The target was a peptidoglycan binding-like domain-containing protein from Hyphomicrobiales, possibly a single domain of it, and the binder was a 113-residue nanobody. All structures, and all gains, losses and neutral effects, were computed rather than measured.

Target sequence: MFKSKRLSVAPDLLKVTSAAPIARGATGPRVVLLQDLLCDLGYALPKSRKNGRWDGIFGVETDAAVRQFQQSKGLKADGMVGPRTLAMLDLAILANPMLDLIDIVSYKAVQMQDRILPPQRRGNVAW

Starting nanobody: DVQLVESGGGLVQPGGSLRLSCAASESLSDIDISAWYRQGPGEQRELVAVIKGERIKNYADSVKGRFTISRDNAKNMVYLLMSNLRPEDTAVYYCNRGLIGPWGQGTQVTVSS

The predicted pose of the binder on its target:
């Protein structure tokens, strides 16, 4: 269960366990959300974005960014986004209000990559 | 490393307008989110406006309808257009661009009744 509004937009996409993390080789909307958040946290992902769109591919660059985030938070830097890494991402959003954008355009940006997302949330303008 | 420079502040009468500017010492083309904060006398720094990309904008309730955030990616600039200013808008205004680097010096806005 996420406390931030941003991660609560599509909670089923971010469901993980220790045995089934989001990791290198993953693809799809869940990776797009992760890449977008890592970029907003200040991690450069120039090869994972073209024409304003995230590629949704958990490759070398996304793996490196996750490891750097994990290291900055005292986690094992294994590149695997499990429950503990997601919890720390959630806390990072809560610590900085400008990161907790719930908005229809971020949701639309994921949908504009022709992927299906959970039912829309009305709180896209909430702080 | 990266330095942010706020400008455009000044003394203005209630009901007046100002446009604040935020420049960065380097291109931030990979960073998509920017914000304006303000800190009034004896107050905590508070979030005023946020822009992500060109279109995603959000505002504090106290400034909604009066302030407009915008960006110009070609010039690497973020702006805050402040209209219908009130004495309670008096503060030092700071920009933030993707949580990069320390806060700048800010720009003082004083709305004097």
């Amino acid at each position: 269960m996420f406390k931030s509004k941003r991660l609560s937009v599509a909670p089923d996409l971010l469901k993980v366990t220790s045995a089934a993390p989001i990791a290198r080789g993953a693809t799809g909307p869940r990776v797009v959300l992760l890449q977008d958040l890592l970029c907003d946290l200040g991690y450069a992902l120039p090869k994972s974005r073209k024409n304003g769109r995230w590629d949704g591919i958990f490759g070398v660059e996304t793996d490196a960014a996750v490891r750097q985030f994990q290291q900055s938070k005292g986690l094992k830097a294994d590149g695997m986004v499990g429950p503990r890494t997601l919890a720390m991402l959630d806390l990072a959003i809560l610590a900085n209000p400008m990161l907790d954008l719930i908005d229809i355009v971020s949701y639309k940006a994921v949908q504009m990559q022709d992927r299906i997302l959970p039912p829309q949330r009305r709180g896209n303008v909430a702080w | 490393d990266v330095q942010l420079v706020e400008s455009g502040g000044g003394l203005v009468q209630p009901g007046g307008s100002l446009r604040l500017s935020c420049a960065a010492s380097e291109s931030l083309s990979d960073i998509d989110i920017s914000a304006w904060y303000r800190q009034g006398p004896g107050e905590q720094r508070e979030l005023v406006a946020v822009i992500k990309g060109e279109r995603i904008k959000n505002y504090a309730d106290s400034v909604k309808g009066r302030f407009t955030i915008s960006r110009d990616n070609a010039k690497n600039m973020v702006y805050l257009l402040m209209s219908n200013l009130r004495p309670e808008d008096t503060a030092v205004y700071y920009c933030n661009r993707g949580l990069i680097g320390p806060w700048g010096q800010g720009t003082q806005v004083t709305v004097s009744s």

Numbering runs sequentially along each chain, without an antibody scheme. In the starting model, binder residues I33, A35, L47, V50, N96 and L99 gathered around the target's helical M98. Binder K52 formed salt bridges with target D36 and D40, near the like-charged R6. Binder D32 paired with target R49, and binder I56 lay against target V105. This design was the first reference.

## Round 1: L99P

L99P in CDR3 was predicted to improve binding. The leucine had touched target L41, N96, M98 and L99, whereas proline kept only L41 and N96. The pose shifted, bringing binder K52 against target Y107 and moving binder I56 from target V105 to S106 and Y107. Proline restricts the backbone and may have favored this new seating. The variant became the reference.

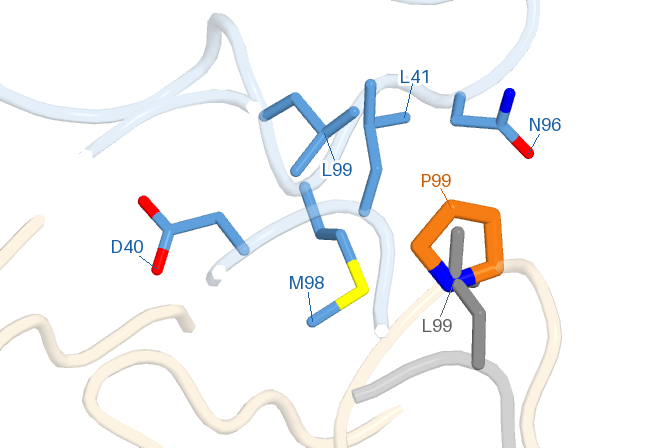
L99P beside target L41, N96, M98 and L99, with the old side chain gray, the new one orange and target residues blue. Throughout, dashed lines are the polar contacts of just the one model drawn; the text counts only contacts that most of the models share.

## Round 2: I33L

The CDR1 substitution I33L was predicted to be tolerated. Leucine preserved the packing on target D40, M98 and L99 and also reached I102. This brought no clear advantage, so the reference kept isoleucine.

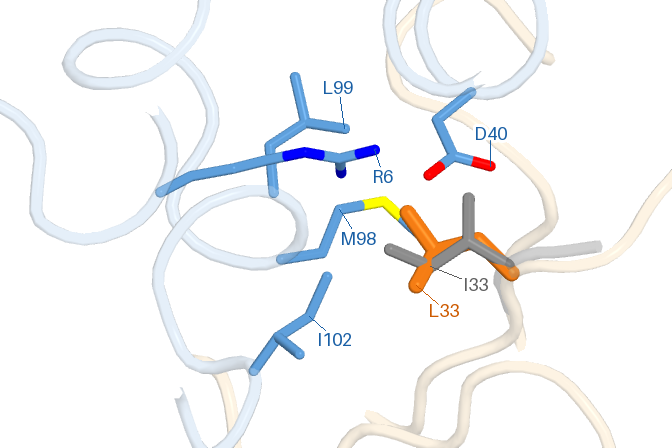
I33L with target D40, M98, L99 and I102.

## Round 3: D32P

D32P, also in CDR1, was inferior by the score. The aspartate had paired with target R49 while sitting near the acidic D36 and D40. Proline removed both attraction and repulsion and packed on target C39 and R49. The pose moved, and binder I33 and A35 lost hold of target M98, which may explain the setback.

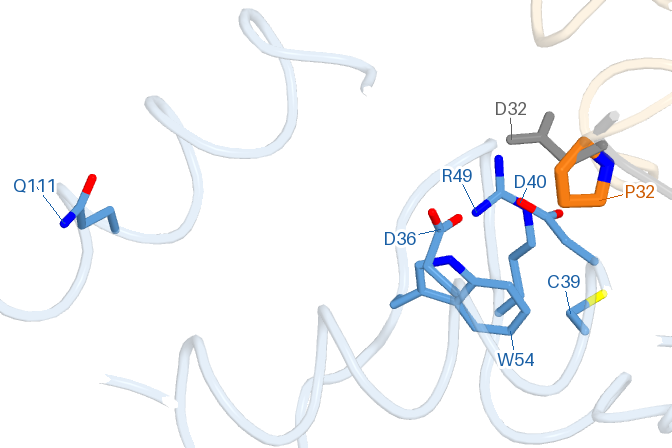
D32P with target D36, C39, D40 and R49.

## Round 4: G98L+I100N+G101A

G98L+I100N+G101A in CDR3 gave a predicted gain. Binder G98 had only grazed target D40 and M98, while leucine packed on target M98 and L99. Binder N100 gave up the isoleucine's faint contact with target L41, and position 101 stayed clear of the target.

CDR1 also rearranged. Binder D30 took over the salt bridge to target R49, binder I31 packed on that arginine, and binder D32 left the target's acidic pair. Added hydrophobic burial and reduced repulsion were both plausible causes, but no single substitution could be credited. All three were carried forward.

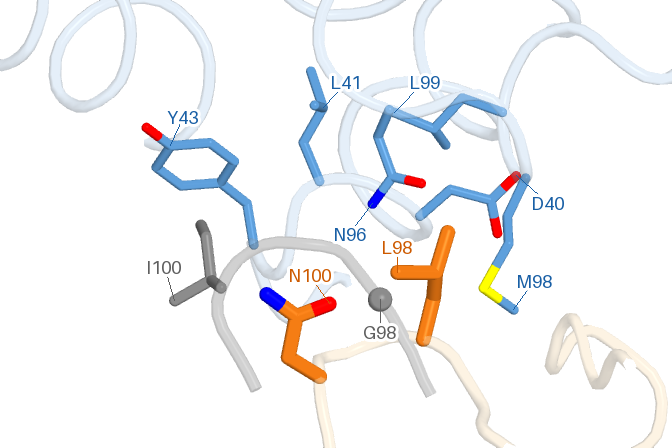
G98L and I100N with target D40, L41, M98 and L99.

## Round 5: K52S

K52S in CDR2 was predicted to be severely damaging. Lysine had bridged target D36 and D40 and packed on I102 and Y107. With serine, the complex could not be modelled reliably. A short, neutral side chain presumably could not replace that reach and charge.

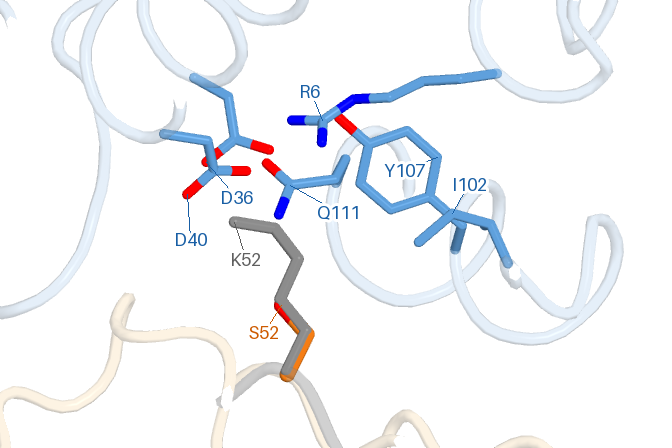
K52S, with the variant laid onto the earlier pose, near target D36, D40, I102 and Y107.

## Round 6: I56R

I56R in CDR2 was superior by the score. Isoleucine had rested on target I102, S106, Y107 and V110. Arginine retained Y107, formed a salt bridge with D36 and hydrogen-bonded to the backbone of D103. It came near target R6, but binder K52 no longer did, and K52 also left Y107. The new polar contacts apparently outweighed the lost packing, and this became the reference.

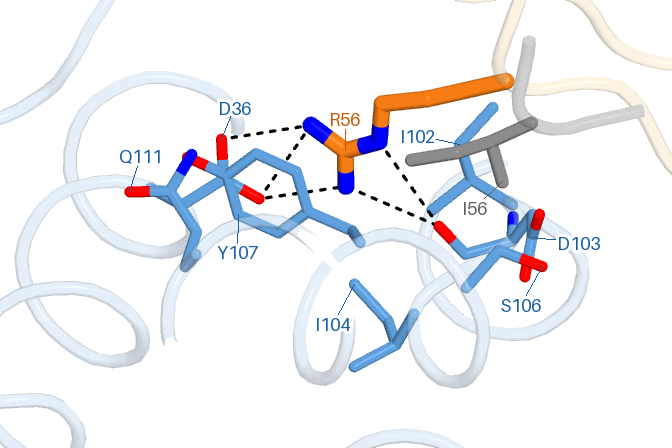
I56R with target D36, I102, D103 and Y107.

## Round 7: D30E+R56Q+L98R

A large predicted loss followed D30E+R56Q+L98R. In CDR1, E30 lost the bridge to target R49 despite keeping its charge. In CDR2, Q56 exchanged the arginine's contacts for a hydrogen bond to target S106. In CDR3, R98 only brushed target G42 and M98, where leucine had packed on M98 and L99. With all three loops altered, the damage could not be apportioned.

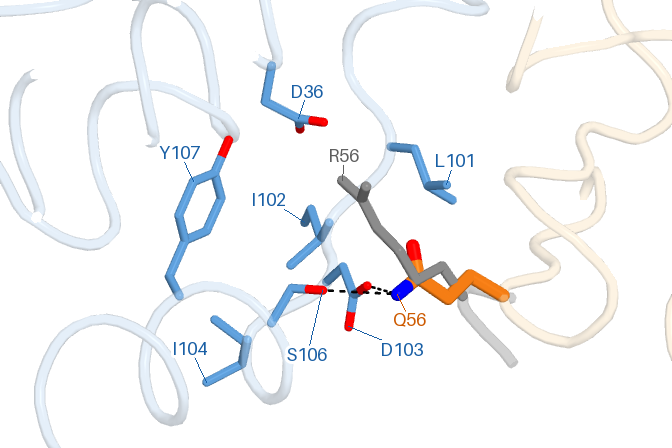
R56Q with target D36, D103, S106 and Y107.

## Round 8: Y59G

Y59G in CDR2 was predicted to impair binding greatly. Tyrosine had made only slight contact with target L101, and glycine made no lasting contact. Yet the pose shifted, breaking the salt bridges from binder D30 to target R49 and from binder R56 to target D36. New contacts between binder R55 and target I104 did not compensate. The tyrosine may have supported the binder's own shape.

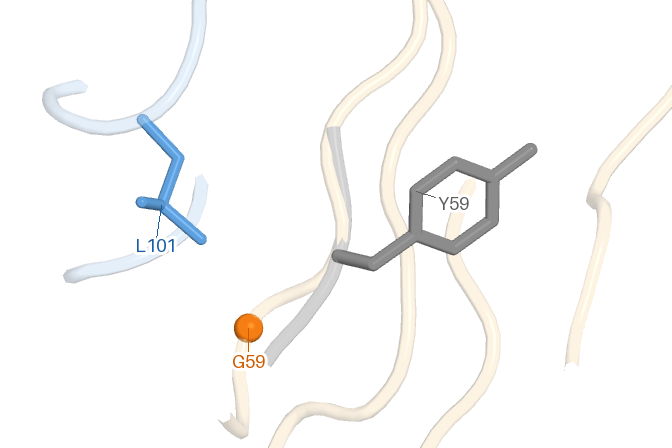
Y59G near target L101, with the old binder laid onto the new pose.

## Round 9: K57F

K57F in CDR2 brought a predicted loss. Lysine had skimmed target D103, and phenylalanine skimmed I102 and V105 without settling on them. Such faint contacts did not explain the result.

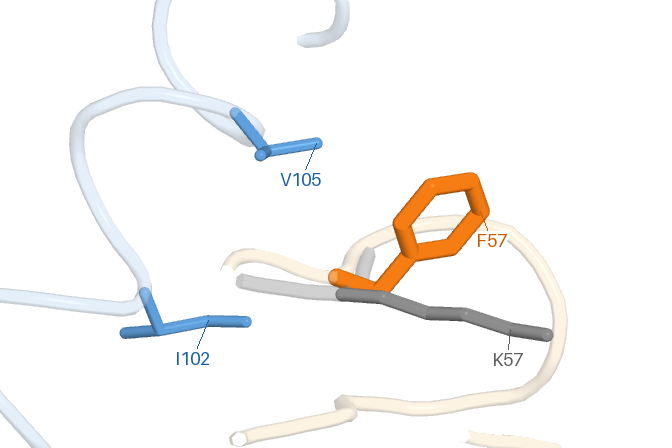
K57F with target I102 and V105.

## Round 10: D30N

D30N in CDR1 was far inferior by the score. Aspartate had formed a salt bridge with target R49, while asparagine, similar in size but neutral, had no stable partner. This pointed to the negative charge as the useful feature.

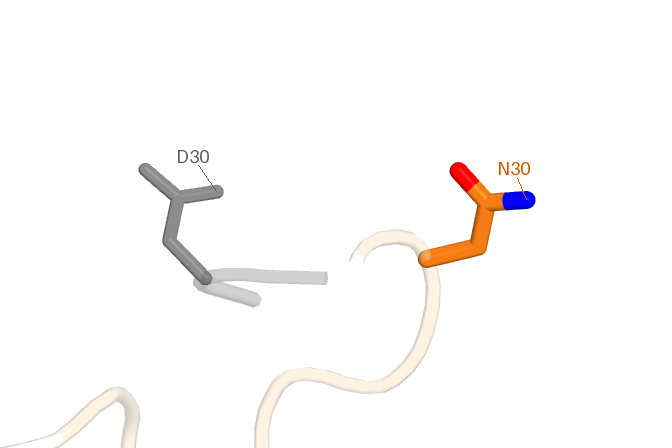
D30N, with the old binder laid onto the new pose and no target residue close enough to be drawn.

## Round 11: R56K

R56K was predicted to be highly damaging. Lysine still bridged target D36, added a bridge to D103 and packed on I102 and D103. However, it lost the hydrogen bond to the D103 backbone and the packing on Y107. Positive charge alone seemed insufficient, and arginine's flat guanidinium group, with its several donors, probably fitted this pocket better.

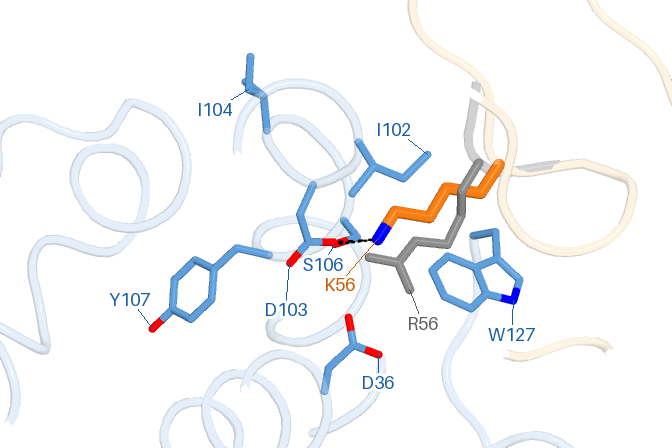
R56K with target D36, I102, D103 and Y107.

## Round 12: I33L

On the current reference, I33L produced a large predicted loss. Both side chains packed on target D40 and M98, but the pose changed. Binder D30 and I31 let go of target R49, and binder D32 resumed that pairing, again close to the like-charged D40. A substitution tolerated in round 2 thus appeared to disrupt the CDR1 arrangement that had formed since.

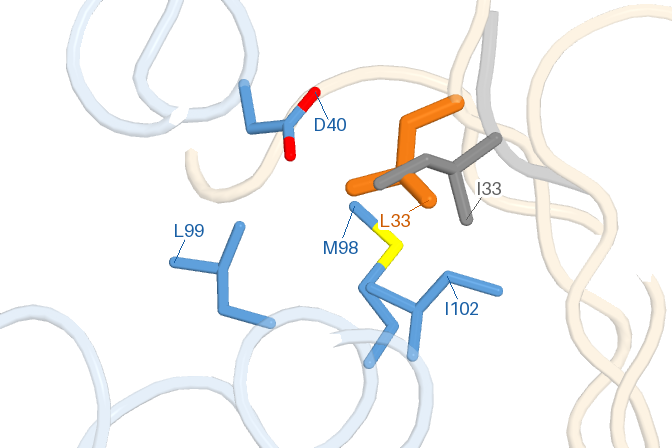
I33L with target D40, M98, L99 and I102.

## Round 13: I51A

I51A in CDR2 was predicted to impair binding. Both residues made only marginal contact with target I102, so the interface offered no explanation. The smaller side chain may have weakened packing inside the nanobody.

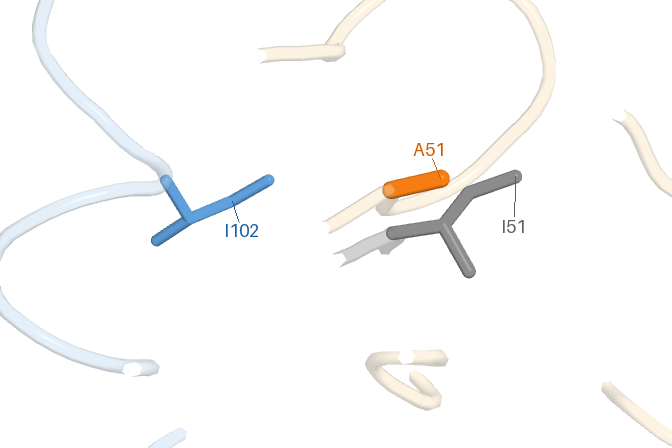
I51A with target I102.

## Round 14: N96I

The binder substitution N96I, at the base of CDR3, was inferior by the score. Isoleucine packed on target M98, which the asparagine now scarcely reached. The added hydrophobic contact did not account for the decline.

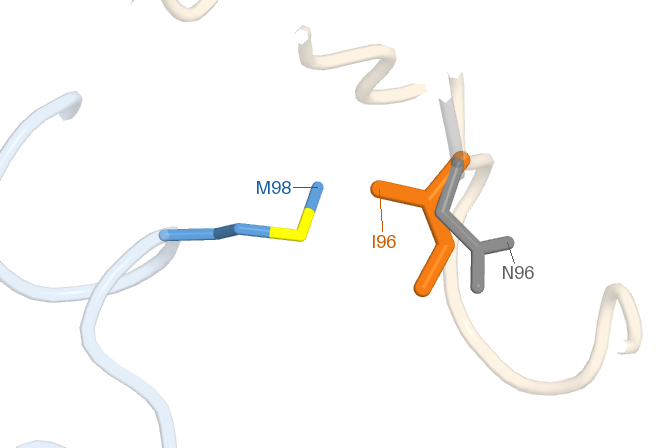
Binder N96I with target M98.

## Round 15: A35I

A35I in CDR1 was predicted to impair binding severely. Alanine had sat directly against target M98, and with isoleucine no dependable pose emerged. The branched side chain probably took up space that the methionine needed.

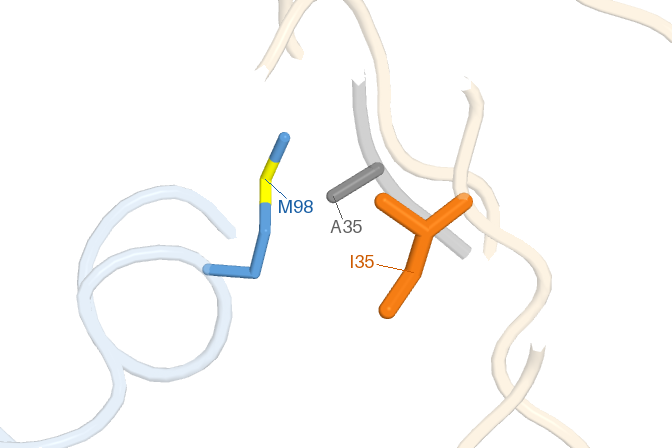
A35I with target M98.

## Round 16: R56N+N58Q+Y59F

R56N+N58Q+Y59F in CDR2 was far inferior by the score. N56 lost the bridge to target D36, the bond to the D103 backbone and the packing on Y107. Q58 packed on target L101 and I102 but lacked the asparagine's hydrogen bond to the L101 backbone. F59 lost a faint contact with L101. The missing polar contacts were a likely cause, though the individual effects were not separated.

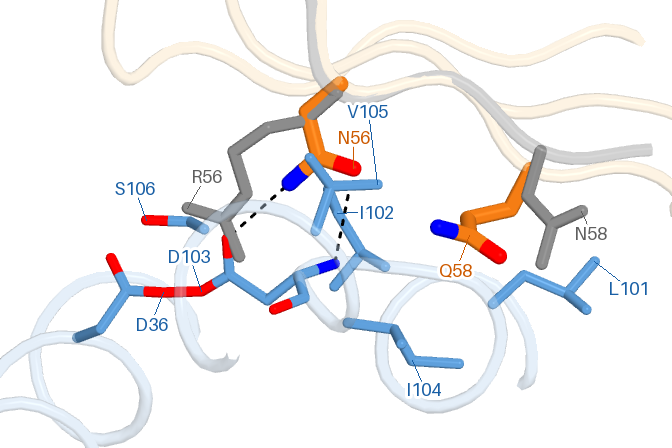
R56N and N58Q with target D36, L101, I102 and D103.

## Round 17: N96Y

The binder substitution N96Y gave a predicted loss. Tyrosine packed on target M98 more fully than asparagine had, but binder L98 lost its contact with target L99. Together with N96I, this suggested that larger, more hydrophobic residues fitted poorly here.

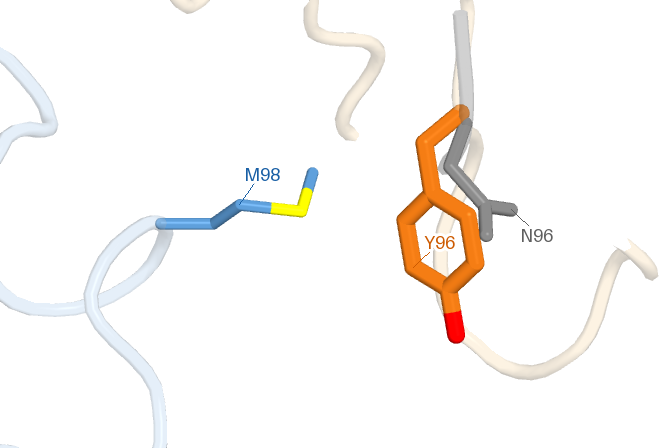
Binder N96Y with target M98.

## What the predictions favored

The best design was the round 6 reference, carrying I56R+G98L+L99P+I100N+G101A. It was far superior to the start by the score, and its interface was modelled with confidence.

Final nanobody: DVQLVESGGGLVQPGGSLRLSCAASESLSDIDISAWYRQGPGEQRELVAVIKGERRKNYADSVKGRFTISRDNAKNMVYLLMSNLRPEDTAVYYCNRLPNAPWGQGTQVTVSS

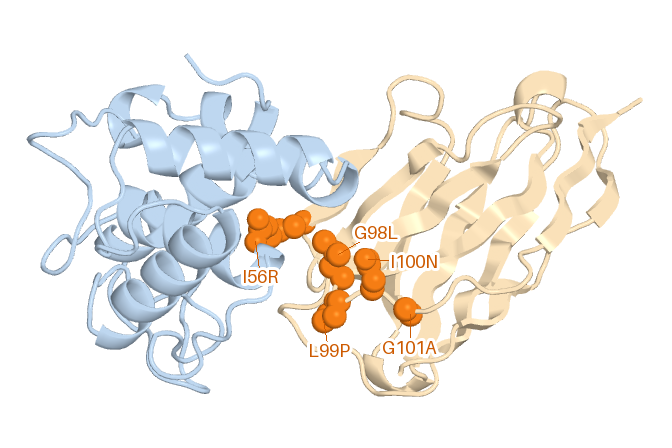
The final complex, with the target pale blue, the binder pale orange and side chains that differ from the start as orange spheres.

The predictions favored a snug, largely hydrophobic surface around target M98 and its neighbors P97, L99, L101 and I102, supplied by binder I33, A35, Y37, L47, V50 and L98. Within it, they preferred a small residue at 35, isoleucine at 33 and asparagine at 96. Proline at binder position 99 helped despite touching less of the target.

Around this patch, they favored specific polar partners: lysine at 52 for target D36 and D40, arginine at 56 for D36, the D103 backbone and Y107, and aspartate at 30 for R49. Binder N58 added a hydrogen bond to the target's L101 backbone, though it was never tested alone.

The predictions argued against neutralizing binder positions 30 or 52, replacing R56 even with lysine, crowding target M98, or placing proline at binder position 32. They also favored retaining binder I51, K57 and Y59, although these hardly touched the target.